# Mutating a nanobody against a Pedobacter response regulator

The target was a response regulator from Pedobacter, or possibly one domain of it.

Target sequence: MKKSTSNKWSCAVVDDDATMVTVLENYISQISKLKLVGSYTDPKEALNKLGQGQEVDFLFLDIKMEISGLDMARMLRNKINHIIFITAYKQFALEAFQVHCDHYLVKPVDFSKFLSAINDVVKRKRRQEILTAGFESKETY

Starting nanobody, numbered sequentially: EVQLVESGGGLVQAGGSLRLSCVASGITISSRPLAWYRQPPGNERDWVATIYDTKLIYADSVKGRFTVSRDNAKNTLYLQMNSLEPEDTATYYCWDSDNNIWGQGTLVTVSS

All structures were generated by a model, and all effects on binding were predicted from them rather than measured.

## Asn100 to Asp

Changing the binder's CDR3 residue Asn100 to Asp gave a mutant that scored about level with the starting baseline. Asn100 had only grazed target Lys79, whereas Asp packed against it and formed a salt bridge. The cost of desolvating the charges may have offset their attraction. The mutation was not kept.

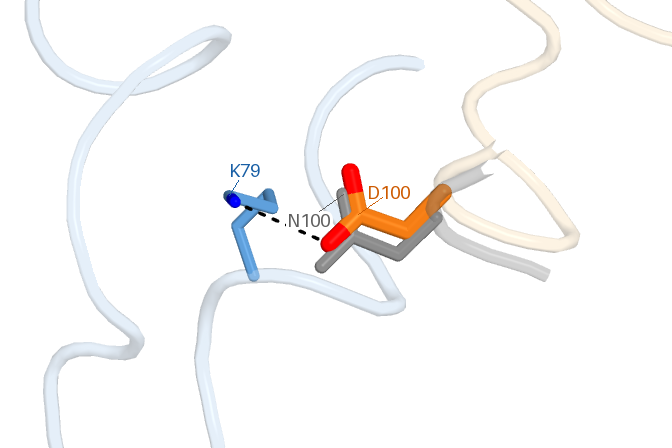
Asn100 to Asp beside target Lys79, with the old side chain gray, the new one orange and the target residue blue. In every panel, a dashed line is a polar contact in that particular model; the text follows the consensus of the predictions, so the two can differ.

## Tyr52 to Gly, Asp53 to His, Ser97 to Thr

This mutant badly underperformed the baseline in silico. In CDR2, Tyr52 had rested on target Asp71 and Arg74, while Asp53 lacked a steady partner. Ser97 in CDR3 had hydrogen-bonded to target Met75 and Asn78. No reliable binding pose emerged, and the three effects could not be separated.

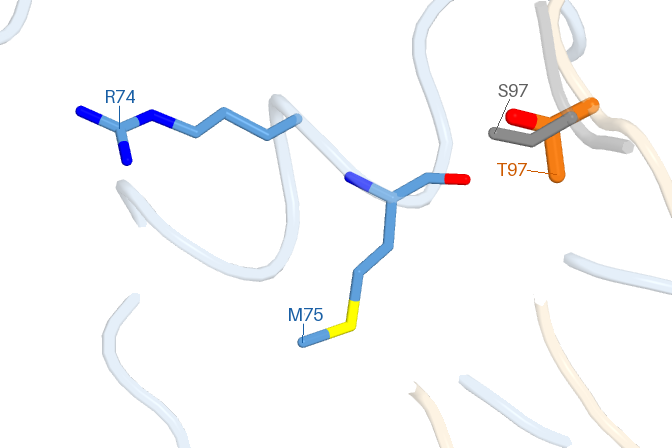
Ser97 to Thr, overlaid on the baseline pose, near target Arg74 and Met75.

## Ser97 to Arg

Alone, Ser97 to Arg made a far poorer predicted binder. The small serine had fitted against target Met75 and hydrogen-bonded to its backbone, but the mutant could not be placed confidently. A long, positive side chain probably suited a surface bearing target Arg74 and Lys79 poorly.

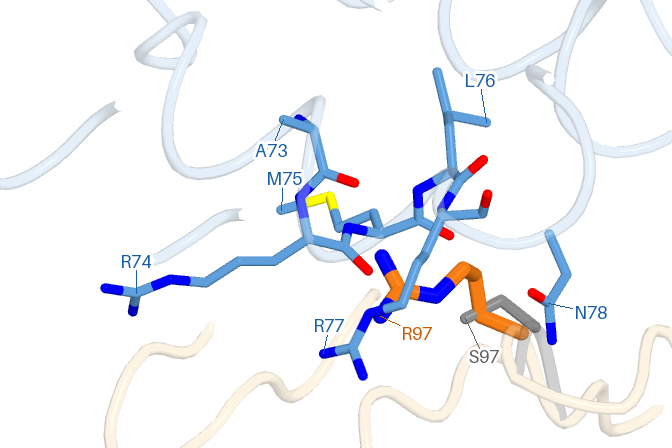
Ser97 to Arg, overlaid on the baseline pose, with target Ala73 through Asn78.

## Tyr52 to Thr, Trp95 to His

The double mutant scored far below the baseline. Binder Tyr52 had covered target Asp71 and Arg74, and Trp95 in CDR3 had lain against target Gly51 and Lys79. With both shrunk, no dependable complex was modelled, suggesting that at least one large ring mattered.

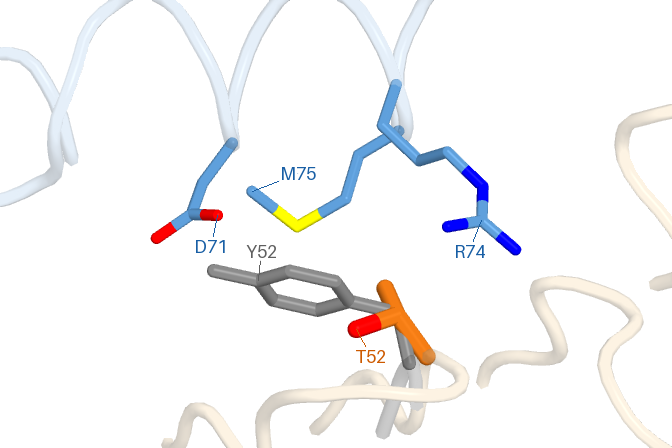
Tyr52 to Thr beside target Asp71, Arg74 and Met75.

## Ser31 to Glu, Ser97 to Tyr, Asn100 to Asp

Together, these mutations outperformed the baseline in silico. Tyr97 gave up serine's hydrogen bonds but packed against target Leu47 as well as Met75. Asp100 paired with target Lys79, while CDR1 position 31 had no consistent contact before or after. Binder Tyr37 gained contacts with target Asn48 and Gln52, and binder Tyr52 left target Asp71.

Since Asp100 alone had been neutral, an aromatic ring on the hydrophobic patch was a plausible explanation, though no mutant isolated it. All three mutations entered the baseline.

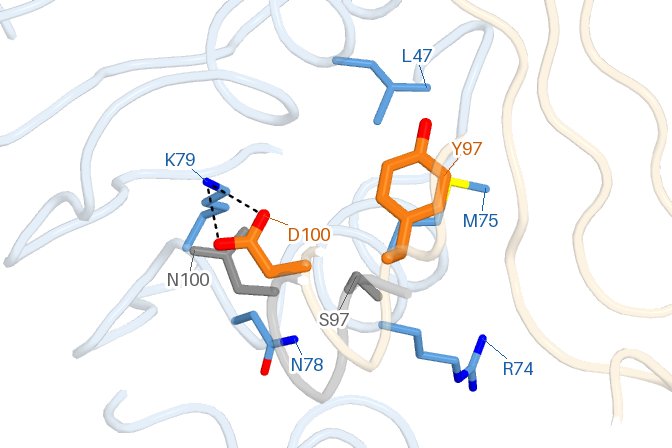
Ser97 to Tyr and Asn100 to Asp, with target Leu47, Arg74, Met75, Asn78 and Lys79.

## Ile57 to Gln, Tyr97 to Leu, Asn99 to Ala

This combination was a much poorer predicted binder than the new baseline. Ile57 in CDR2 had touched target Ile67 and Met75, and Tyr97 had covered target Leu47 and Met75. Asn99 in CDR3 had no regular partner. The pose became uncertain, perhaps because polar Gln and smaller Leu weakened the hydrophobic packing.

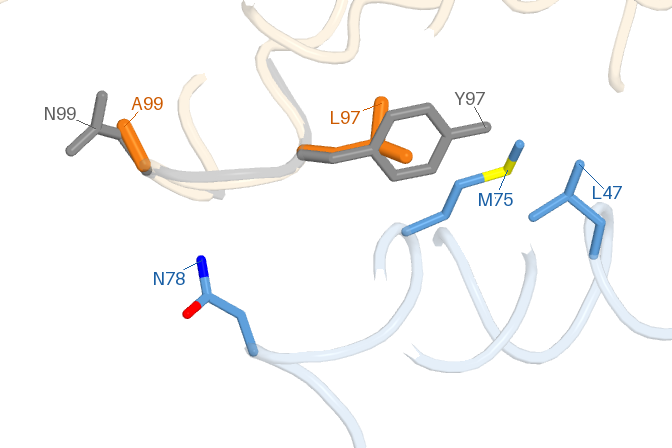
Tyr97 to Leu and Asn99 to Ala, overlaid on the baseline pose, near target Leu47, Met75 and Asn78.

## Asn99 to Ser

Asn99 to Ser scored above the baseline and was carried forward. Where asparagine had made no steady contact, serine just brushed target Asn78. So light a touch did not explain the gain.

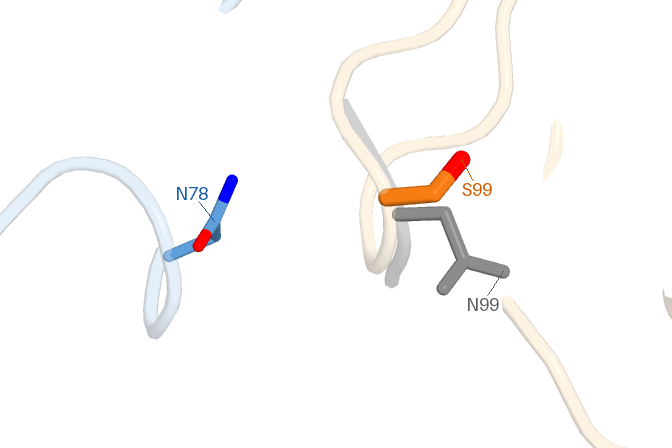
Asn99 to Ser beside target Asn78.

## Pro33 to Met, Tyr97 to Phe, Ser99 to Gly

In silico, this mutant underperformed by a wide margin. Pro33 in CDR1 and Tyr97 had both leaned on target Met75, with Ser99 skimming target Asn78. No convincing pose remained. Extra bulk at 33, the missing hydroxyl at 97 or a looser CDR3 could each have contributed.

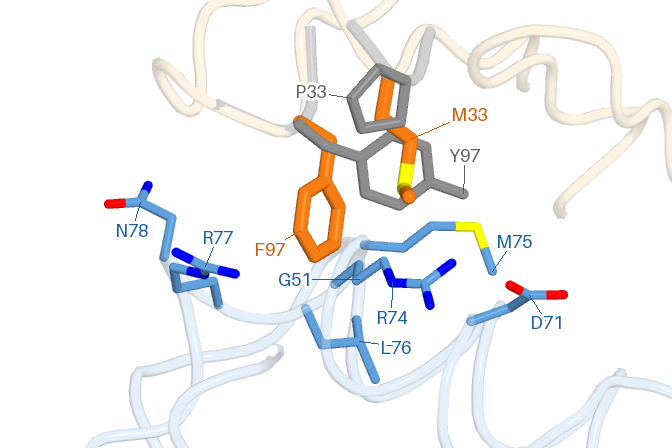
Tyr97 to Phe and Pro33 to Met, overlaid on the baseline pose, with target residues including Gly51, Arg74 and Met75.

## Thr50 to Leu, Tyr52 to Ile

These two CDR2 mutations scored far below the baseline. Thr50 had made only marginal contact with target Leu47 and Met75, while Tyr52 had sat against target Arg74 and Met75. The mutant had no trustworthy placement, suggesting that hydrophobic side chains also needed a suitable shape here.

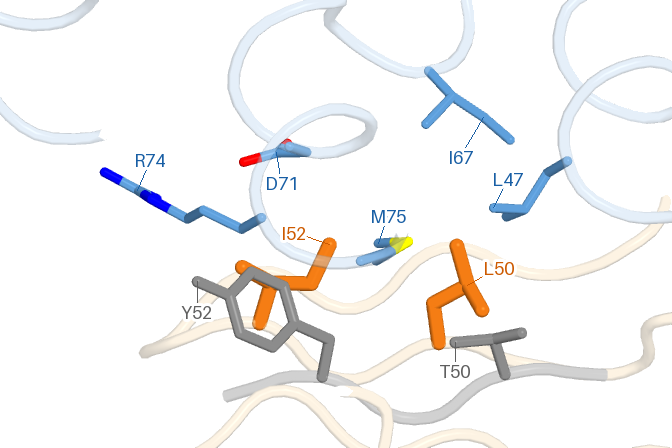
Tyr52 to Ile and Thr50 to Leu, with target Leu47, Ile67, Asp71, Arg74 and Met75.

## Asp98 to Leu

Mutating Asp98 to Leu in CDR3 produced a much poorer predicted binder. A faint contact with target Asn78 became a backbone hydrogen bond, and CDR2 gained some packing. However, binder Glu44 lost its salt bridge to target Lys49, binder Trp47 left target Leu47, and binder Tyr58 lost a backbone hydrogen bond to target Lys44. These distant losses suggested that the whole binder had shifted.

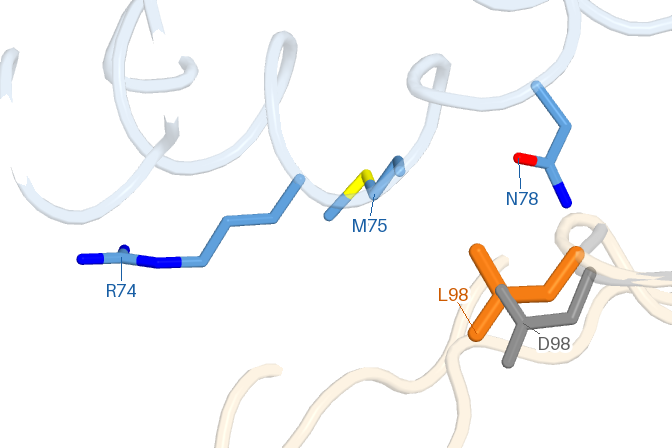
Asp98 to Leu near target Arg74, Met75 and Asn78.

## Tyr52 to Phe, Ile57 to Phe

This pair outperformed the baseline in silico, and both mutations were kept. Phe52 retained the packing against target Arg74 and Met75 and added Asp71. Phe57 met target Ile67, as isoleucine had. Binder Tyr58 lost its hydrogen bond to target Lys44, and binder Trp95 left target Lys79. The two nonpolar rings may have fitted this surface more closely, but their separate contributions were unknown.

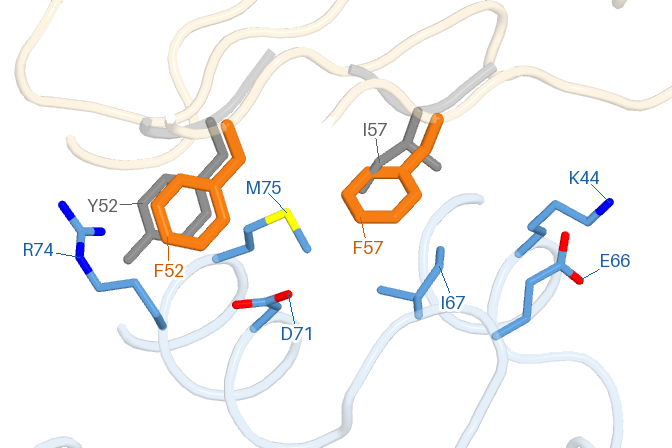
Tyr52 to Phe and Ile57 to Phe, with target residues including Ile67, Asp71, Arg74 and Met75.

## Pro33 to Phe

With Pro33 changed to Phe, the design scored far below the updated baseline. Proline had packed against target Met75, whereas the larger ring lay on target Arg74. That arginine lost its salt bridge to binder Asp98 and paired with binder Asp53. Binder Tyr37 also lost its hydrogen bond to target Asn48. The added bulk apparently disturbed a favorable arrangement.

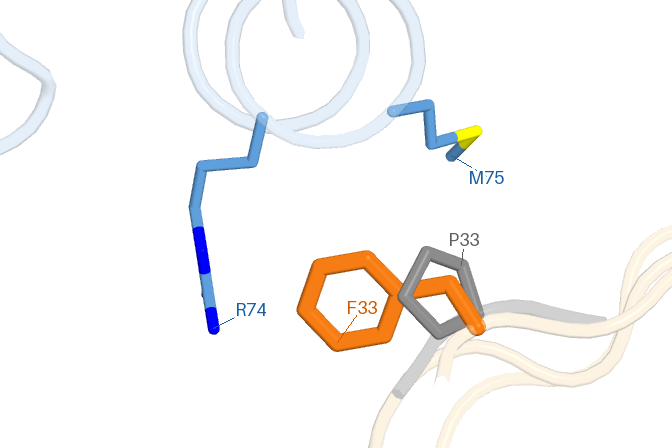
Pro33 to Phe beside target Arg74 and Met75.

## Thr50 to Asp, Ser99 to Gly, Asp100 to Met

A far poorer predicted binder resulted from these three mutations. No pose could be assigned with confidence. Met100 could not reproduce the salt bridge to target Lys79, Gly99 may have loosened the loop, and Asp50 put a charge where threonine had bordered hydrophobic target Leu47 and Met75. Any of these might have been costly.

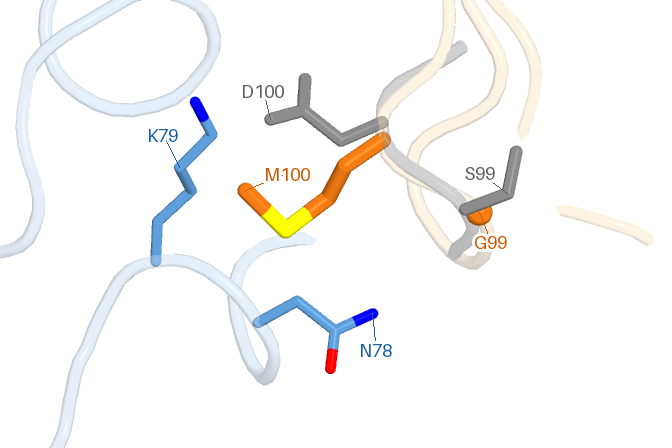
Asp100 to Met and Ser99 to Gly, overlaid on the baseline pose, near target Asn78 and Lys79.

## Pro33 to Trp, Phe57 to Tyr

The mutant heavily underperformed the baseline in silico. Tyr57 stayed on target Ile67, reached Met75 and hydrogen-bonded to Asp71. Trp33, like Phe33, traded target Met75 for Arg74, and binder Asp98 and Tyr37 again lost their respective salt bridge and hydrogen bond. The repetition pointed to bulk at 33, although Tyr57 was not tested alone.

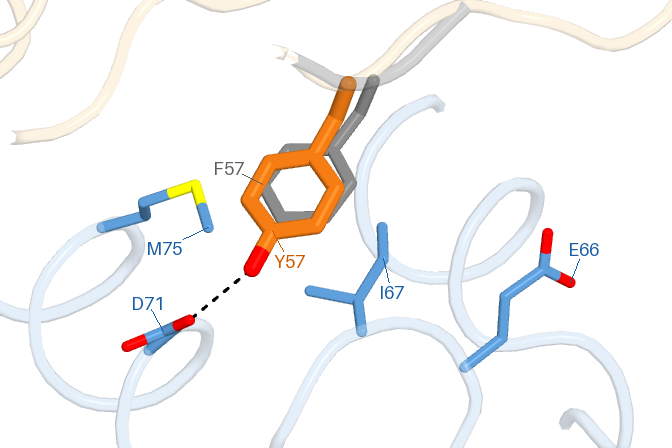
Phe57 to Tyr with target Glu66, Ile67, Asp71 and Met75.

## Phe52 to Leu, Trp95 to Asp, Tyr97 to Leu

Replacing these three aromatic residues gave a mutant that scored below the baseline. Leu52 no longer reached target Met75, Asp95 lost tryptophan's contact with target Gly51, and Leu97 held target Met75 but not Leu47. New contacts elsewhere, including a salt bridge from binder Asp53 to target Arg74, seemingly did not make up for the lost packing.

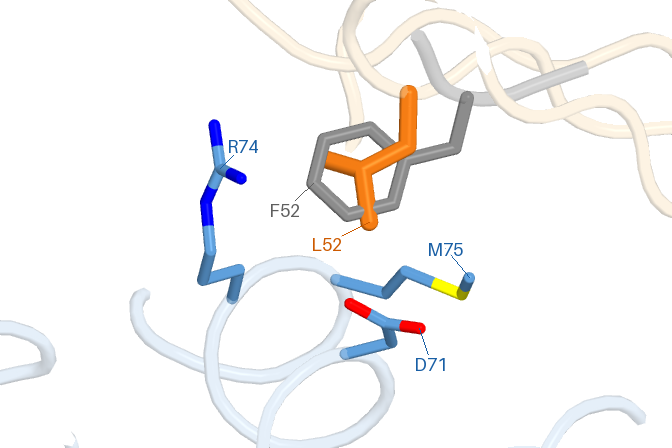
Phe52 to Leu beside target Asp71, Arg74 and Met75.

## The final design

The best design carried Ser31 to Glu, Tyr52 to Phe, Ile57 to Phe, Ser97 to Tyr, Asn99 to Ser and Asn100 to Asp. It was a far better predicted binder than the start, with a confidently modelled interface.

Final sequence: EVQLVESGGGLVQAGGSLRLSCVASGITISERPLAWYRQPPGNERDWVATIFDTKLFYADSVKGRFTVSRDNAKNTLYLQMNSLEPEDTATYYCWDYDSDIWGQGTLVTVSS

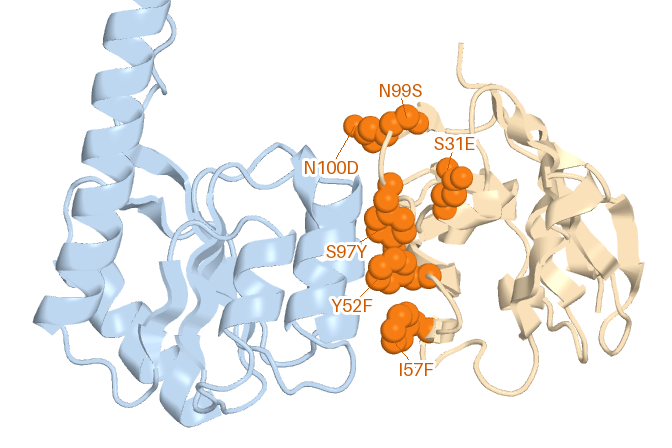
The final complex, with the target pale blue, the binder pale orange and the mutated side chains as orange spheres.

## What the predictions favored

The predictions favored aromatic binder residues around target Leu47, Ile67 and Met75: Phe52, Phe57 and Tyr97, with compact Pro33 alongside and Trp95 over target Gly51. Binder Tyr37, Arg45, Trp47 and Trp102 supplied framework contacts along the target helix from Lys44 to Gln52.

Complementary charges completed the interface. Binder Asp60, Asp98 and Asp100 paired with target Lys44, Arg74 and Lys79, respectively, and binder Lys55 and Lys63 with target Asp71 and Glu66. At binder position 99, Ser was preferred to Asn.

Single mutants argued against a bulky ring at binder position 33, Arg at 97 and Leu at 98. Combined mutants argued, less directly, against replacing Thr50 with Leu or Asp, placing Gly at 99, or exchanging the rings at 52, 95 and 97 for smaller side chains.